# Designing a minibinder for a PH domain-containing protein

The target is a PH domain-containing protein from Eupercaria, possibly just one domain of it: MSKLDEHGKWRKHWFVLCDTSLRYYRDIEAEELNDLDGEIDLASCVNVSDCEVEKNYGLQIQTKRAVFTLSAMTSRIQRNWVKLLKQAIQYNLQ

The starting design is a 92-residue minibinder: SNLPSSFPITLRIITSKGDASGYILFFENPDEAIDELTLDVNEVIDILDDLTPEEKEKKKKEYSDVIKKAVKAGKKIITARIGKGGVEAKFQ

Folding the sequences together gives this model.
Amino acid sequence: MSKLDEHGKWRKHWFVLCDTSLRYYRDIEAEELNDLDGEIDLASCVNVSDCEVEKNYGLQIQTKRAVFTLSAMTSRIQRNWVKLLKQAIQYNLQ
Amino acid sequence: SNLPSSFPITLRIITSKGDASGYILFFENPDEAIDELTLDVNEVIDILDDLTPEEKEKKKKEYSDVIKKAVKAGKKIITARIGKGGVEAKFQ
């Protein structure tokens, strides 16, 4: 998936859903080296929703501190991520 | 609600335009994995601009067979390069 950066530019990342966080790396080789581009704490997440974007299929992750805008290449990839993130957020609500 | 996963698979899709898309999917069983992964790949094939409808249908059939074989063999990582060339896939 791609993520919108703080300058409004789309950056490609390799996203990995972990038990307590959504981690993202430059590529799968960076994951193997544990070289993170960033991390979103699932315990801080309050909502995940569909989002209209200029290209592709967008989603937003709302946290207590920030909103993250992601895009997927297809509608199915986007729906799969929204479903998985919603389940992961519910798991971390305690 | 629990995290879905007794059967995680990484799907990597690389298109003829050099675009890469990679994500981890979690499935309850191998049959679900085959069905869902096939639908994901088919939708990527459909959005490609450099394939004819006939080429798209041929690719869908070819990658469906490839996904089924990989999942039944217990592979955890499926990489598919989709484009004008022949079928390119790697399994790990």
């Amino acid at each position: 998936m791609s993520k919108l950066d703080e300058h409004g530019k789309w950056r490609k990342h390799w996203f990995v859903l972990c038990d307590t966080s959504l981690r993202y790396y430059r590529d799968i080789e960076a994951e193997e080296l544990n070289d993170l581009d960033g991390e979103i704490d699932l315990a801080s997440c309050v909502n995940v929703s569909d989002c209209e974007v200029e290209k592709n299929y967008g989603l937003q992750i709302q946290t207590k501190r920030a909103v993250f805008t992601l895009s997927a290449m297809t509608s199915r990839i986007q729906r799969n991520w929204v479903k998985l993130l919603k389940q992961a957020i519910q798991y971390n609500l305690q | 609600s629990n995290l879905p996963s007794s059967f995680p698979i990484t799907l990597r899709i690389i298109t003829s335009k050099g675009d890469a898309s990679g994500y981890i999917l979690f499935f309850e069983n191998p049959d679900e994995a085959i069905d869902e992964l096939t639908l994901d790949v088919n939708e990527v094939i459909d959005i490609l601009d450099d394939l004819t409808p006939e080429e798209k249908e041929k690719k869908k059939k070819e990658y469906s067979d490839v996904i089924k074989k990989a999942v039944k063999a217990g592979k955890k990582i499926i990489t598919a390069r989709i484009g004008k060339g022949g079928v390119e896939a790697k399994f790990q």

The target site combines strand residues (M1 and K12 through V16), a loop (M73 and T74) and helical residues (I28, E29, S75 through I77, N80, W81 and L84). The binder meets it mainly with its first two strands and first helix.

Every structure and binding outcome here is computed, and nothing was measured. Each mutant is made from the running best, initially the starting design, and compared with it. All edits are to the binder.

## Y23R

Y23, on strand 2, rests against target I77 and W81. Predicted binding after Y23R is weaker, and no reliable pose emerges. A flexible, charged arginine is probably a poor substitute for a ring on this hydrophobic patch.

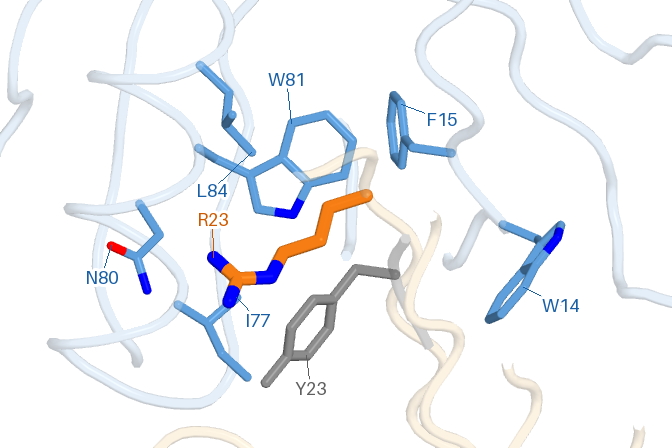
Y23R near target I77, N80, W81 and L84, with the old side chain gray, the new one orange and target residues blue. Dashes in these pictures mark polar contacts in a single prediction; some don't hold up in repeat predictions, and the text doesn't count them.

## R12I, L39F, D40F and E43Q

R12, on strand 1, touches target W14 and I28. On helix 1, L39 leans on target R76, D40 forms a salt bridge with R76 and a hydrogen bond with N80, and E43 hydrogen-bonds to T74 and the R76 backbone.

Against the running best, this mutant is predicted to be weaker. Its placement is uncertain. Removing two acids near target R76 may hurt, but the edits cannot be separated.

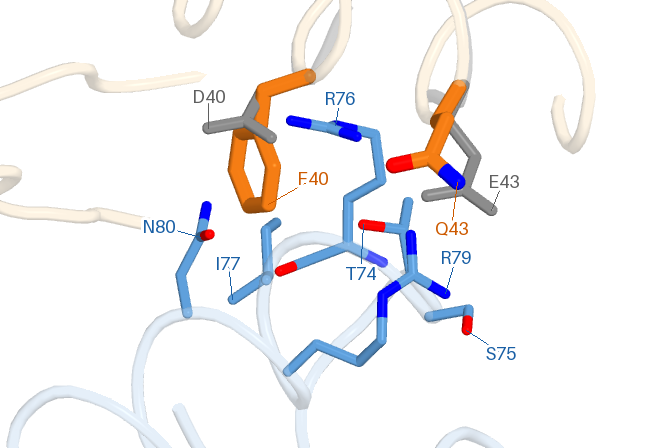
E43Q and D40F near target T74, R76 and N80, with the mutant laid onto the earlier pose.

## E36P

E36, on helix 1, makes a salt bridge with target R76. The predicted effect of E36P on binding is unfavorable, with no dependable pose. Proline lacks a backbone NH and may distort the helix, which could matter more than the lost charge.

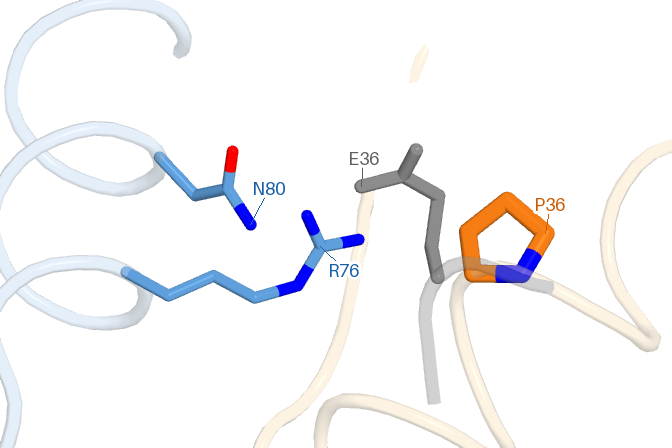
E36P beside target R76 and N80.

## D40L

D40 bonds to target R76 and N80. Binding after D40L is expected to be weaker, and the complex is not convincingly modelled. Leucine can make neither polar interaction, which likely explains the loss.

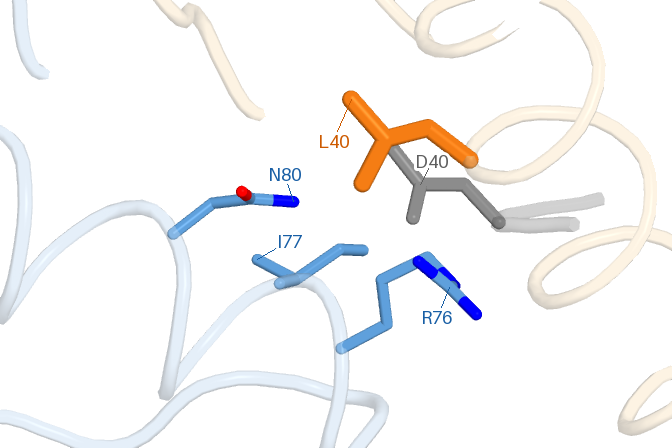
D40L beside target R76, I77 and N80.

## I47F

I47, on helix 1, lies against target M73 and T74. I47F and the running best are about equivalent in predicted binding. The ring touches only M73, suggesting that extra bulk adds little. The starting design remains the running best.

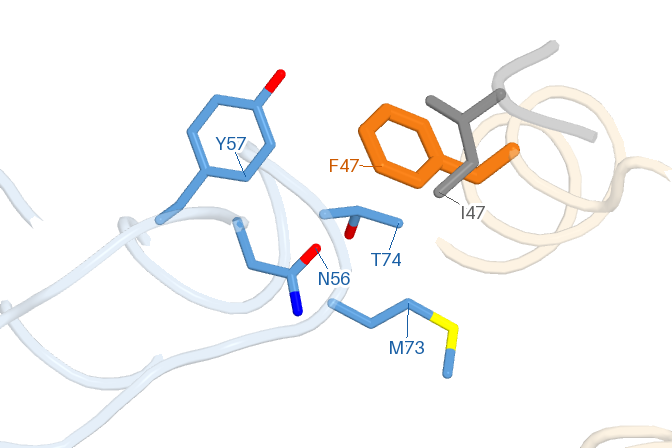
I47F near target Y57, M73 and T74.

## N29S

N29 sits in a loop and has no lasting target contact. The computed effect of N29S on binding is strongly favorable, and it becomes the running best.

Serine makes no steady contact either, and binder F26 loses touch with target L84. The contacts do not explain the gain; an effect on loop shape is one possibility.

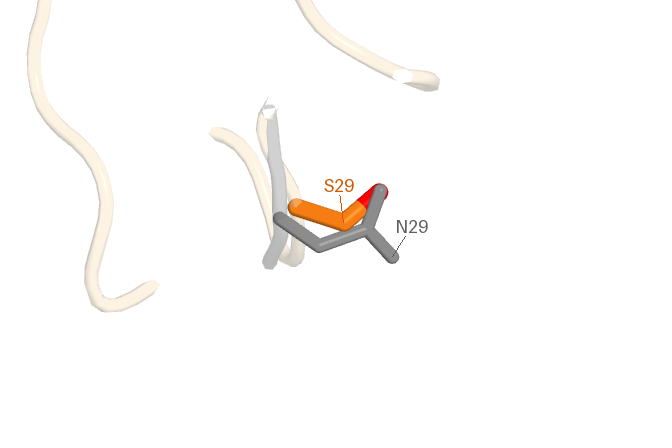
N29S, with the old binder laid onto the new pose and no target residue close enough to draw.

## A20S

A20, on strand 2, touches target W14 and shares a backbone hydrogen bond with target M1. Predicted binding after A20S is stronger, so the edit is kept.

Serine retains both contacts. Elsewhere, binder S21 gains a hydrogen bond to target W81, and binder R81 a salt bridge to target E29. The benefit may come from a subtle reseating of the strand.

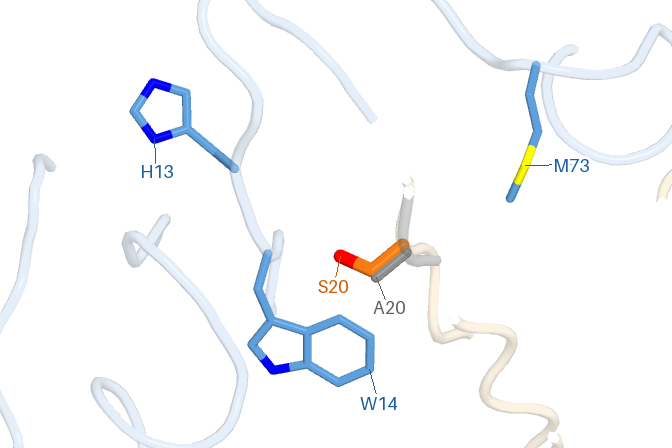
A20S near target H13, W14 and M73.

## I14L, I24M, L25W and E43K

On the strands, I14 touches target I28, I24 grazes L84 and L25 meets N80. E43 contacts target T74 and R76.

Against the running best, this mutant is predicted to be much weaker. No trustworthy pose results. A lysine beside target R76 or a crowded tryptophan could be responsible, though neither is isolated.

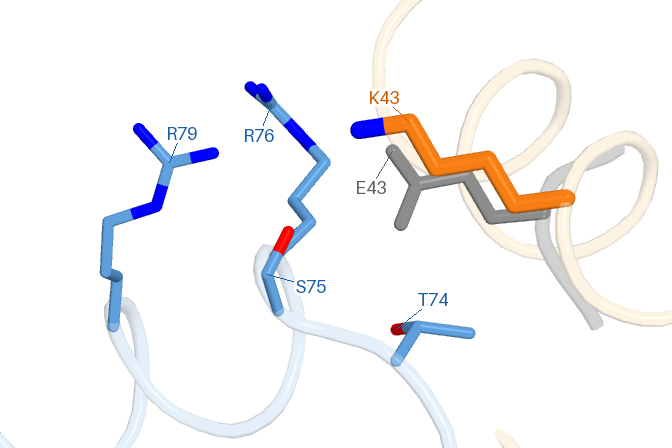
E43K near target T74, R76 and R79.

## S21V, G22N, I24T and I47V

On strand 2, S21 touches target I77 and hydrogen-bonds to W81, G22 brushes W14, F15 and W81, and I24 grazes L84. I47 lies on target M73 and T74. The predicted effect on binding is favorable, and all four edits carry forward.

V21 keeps target I77 but gives up the hydrogen bond, while T24 and V47 keep their predecessors' contacts. N22 settles against target W14 and hydrogen-bonds to the F15 backbone. Binder S20 now bonds to the target's H13 backbone, binder I14 reaches W14, and binder L25 reaches L84. A closer fit along the target strand plausibly helps, but the credit belongs to the set.

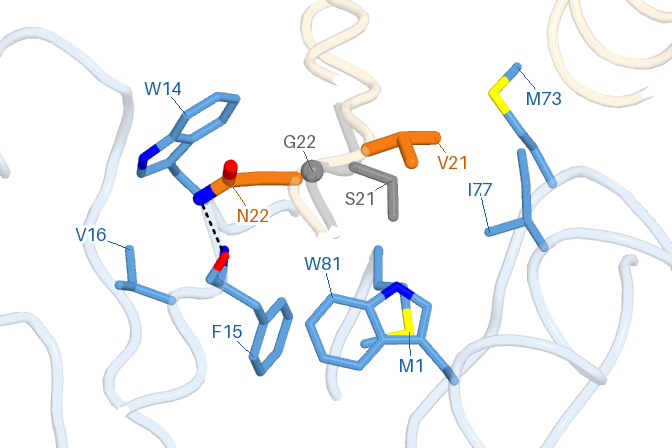
S21V and G22N near target W14, F15, I77 and W81.

## D19Y, T24A, D40E and V47L

D19, on strand 2, forms a salt bridge with target K12 and touches M73. T24 skims target L84, D40 bonds to R76 and N80, and V47 covers M73 and T74.

Binding after these edits is expected to be much weaker, and the pose is unresolved. Losing the bridge to K12 or lengthening the acid at position 40 might each contribute.

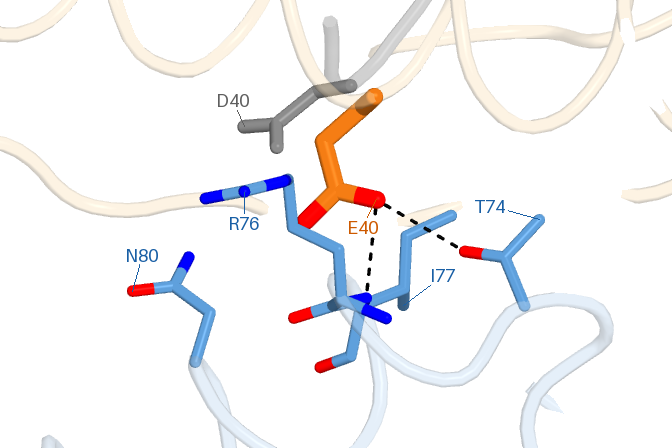
D40E near target R76, I77 and N80.

## R12I, V21I, L25H and E36Q

R12 touches target W14, V21 touches I77, and L25 spans N80 and L84. E36 holds target R76 through a salt bridge and a backbone hydrogen bond.

Compared with the running best, predicted binding is far weaker. Without a reliable pose the cause is unclear, although a polar histidine may fit poorly against target L84.

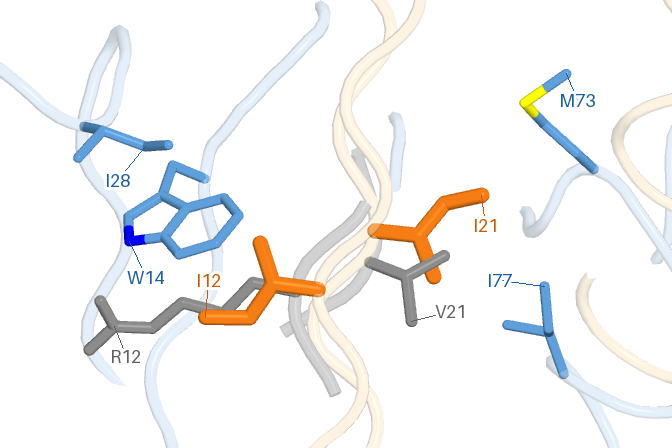
V21I and R12I near target W14, I28, M73 and I77.

## L48K

L48, in the loop after helix 1, only grazes target M73. The modelled effect of L48K on binding is strongly unfavorable.

Lysine finds no steady partner, and the pose shifts. Binder I14 leaves target W14, while binder S20 and N22 lose their bonds to the H13 and F15 backbones. Leucine may support the binder's own packing and so position the interface indirectly.

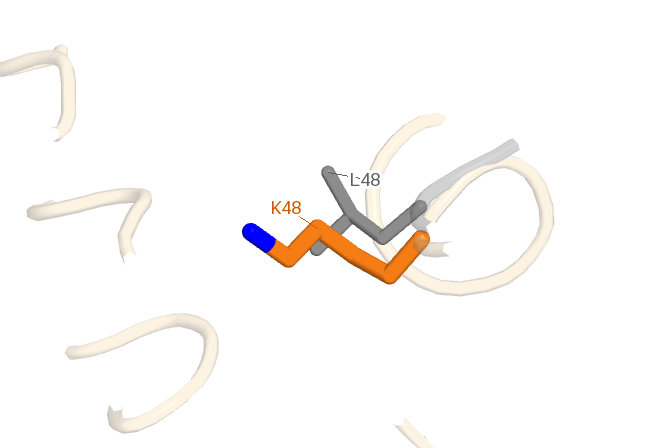
L48K, with the old binder laid onto the new pose and no target residue within drawing range.

## D35E

D35, on helix 1, makes no persistent target contact. Predicted binding after D35E is about the same. Glutamate also has no steady partner and preserves the charge, which probably explains the tolerance. The edit is not kept.

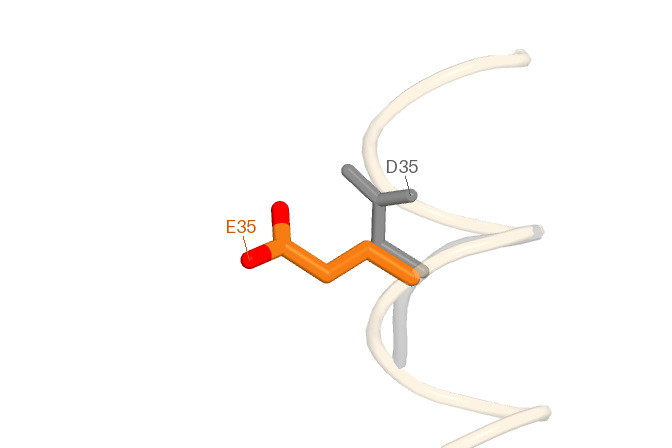
D35E, with no target residue near enough to show.

## Y23H

In the running best, Y23 lies against target I77, N80, W81 and L84 and hydrogen-bonds to N80. Y23H is predicted to bind much more weakly than that design.

Histidine touches the same residues but lacks the hydrogen bond. Its smaller, more polar ring probably also covers the patch less well.

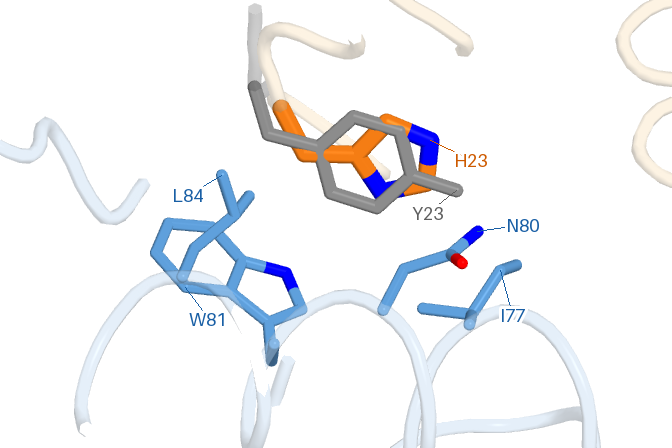
Y23H against target I77, N80, W81 and L84.

## S5N, P30K, E57A and A80L

Binder S5 is in a loop, P30 on helix 1, E57 on helix 2 and A80 on strand 3. None has a steady target contact. The computed effect on binding is favorable, making this the running best.

The replacements make no steady contacts either, so the interface offers no explanation. Together they may stabilize the binder's fold.

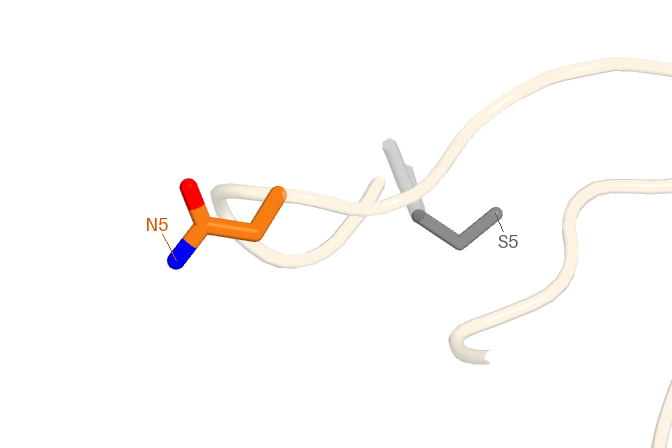
S5N, with the old binder laid onto the new pose and no target residue close enough to draw.

## I13E, E43D, V44T and V47F

I13, on strand 1, brushes target W14. On helix 1, E43 bonds to target T74 and the R76 backbone, V44 touches M73, and V47 touches M73 and T74.

Predicted binding after these edits is much weaker, with no credible pose. Aspartate may fall short of E43's partners, or the added polarity may disturb packing. Phenylalanine at 47 was tolerated alone, though in an earlier design.

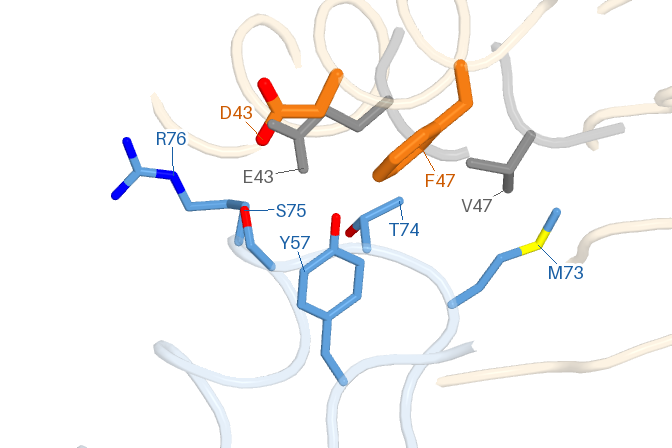
E43D and V47F near target M73, T74 and R76.

## I13L, Y23L, V44T and V47I

I13 skims target W14, Y23 covers the patch around W81 and bonds to N80, and V44 and V47 lie against the M73 loop. Against the running best, the prediction is far weaker binding.

Positions 13, 44 and 47 keep their contacts, but L23 loses target L84 and the N80 hydrogen bond. Binder D40 gains target I77 but loses its own bond to N80, while binder T15 leaves M73 and binder L25 leaves L84. Y23L is a likely contributor, given the single edits at that position.

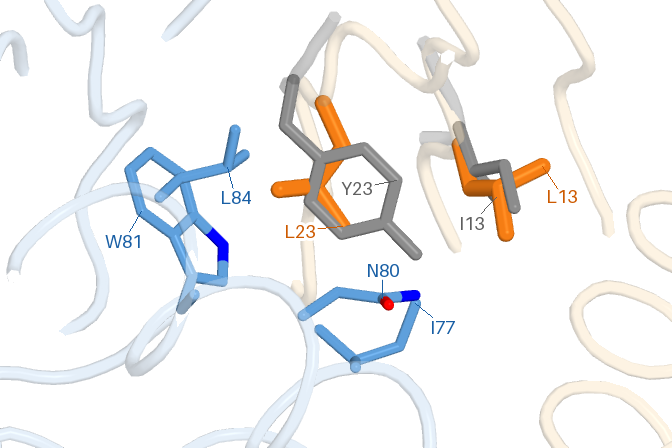
Y23L and I13L, with target I77, N80, W81 and L84.

## E36Y

E36 makes a salt bridge and a backbone hydrogen bond with target R76. The predicted effect of E36Y on binding is roughly null, and it is not kept.

Tyrosine preserves the backbone bond and both touches and hydrogen-bonds to target N80, which binder L25 no longer contacts. The new interactions may offset the lost salt bridge.

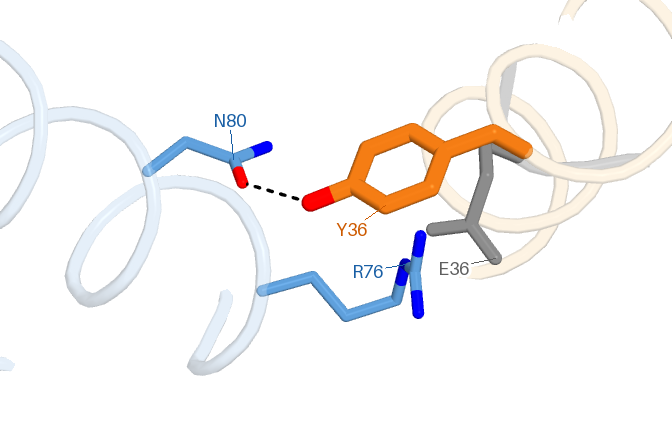
E36Y beside target R76 and N80.

## S20A, N22V, S29N and A57E

S20 and N22 both touch target W14 and bond to the H13 and F15 backbones, respectively. S29 and A57 have no steady target contacts. Binding after these edits is expected to be much weaker.

A20 and V22 still touch W14, and A20 keeps its backbone bond to target M1, but the H13 and F15 bonds disappear. Binder D40 loses its bond to target N80, and binder R81 its bridge to target E29. The missing bonds likely matter, but the set also undoes N29S, a large predicted gain by itself.

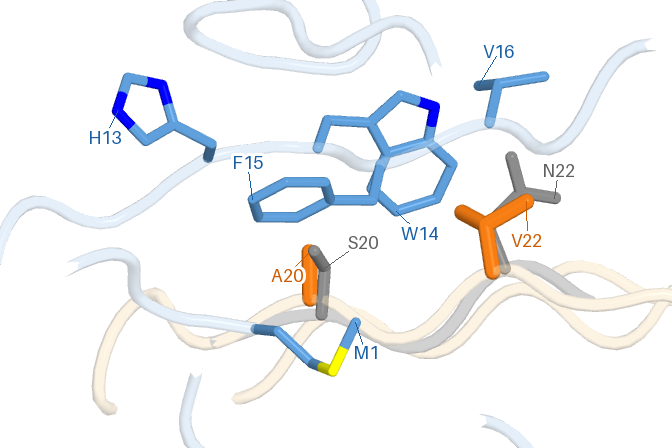
N22V and S20A near target H13, W14 and F15.

## The best design

The best design carries S5N, A20S, S21V, G22N, I24T, N29S, P30K, I47V, E57A and A80L. Its modelled interface is confident, and it is predicted to bind far better than the start.

Final sequence: SNLPNSFPITLRIITSKGDSVNYTLFFESKDEAIDELTLDVNEVIDVLDDLTPEEKAKKKKEYSDVIKKAVKAGKKIITLRIGKGGVEAKFQ

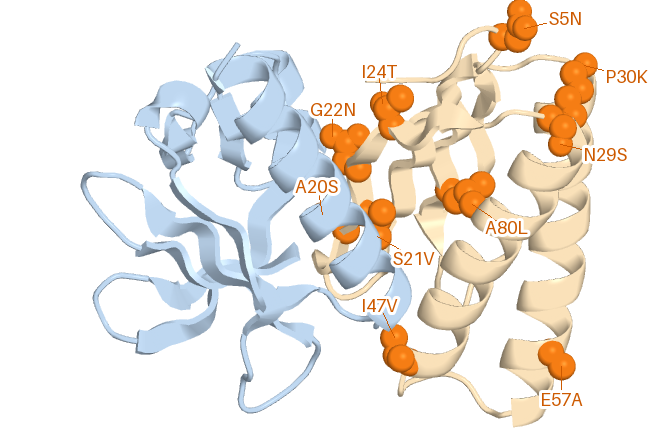
The final complex, with the target pale blue, the binder pale orange and changed side chains as orange spheres.

## What this target wants

The predictions favor tyrosine at binder position 23, covering target I77, W81 and L84 while bonding to N80, flanked by hydrophobic V21 and L25. Along the target strand, they favor small polar S20 and N22, which reach the H13 and F15 backbones. Binder D19 pairs with target K12, though it was never changed alone.

On helix 1, the favored design places D40 against target R76 and N80, E43 against T74 and R76, and valines at 44 and 47 over M73. Evidence for D40 is the most direct, while position 36 accepts glutamate or tyrosine. Away from the main contacts, the predictions favor keeping binder S29 and L48.

They argue against arginine or histidine at 23, proline at 36, leucine at 40 and lysine at 48, and more tentatively against any change to E43.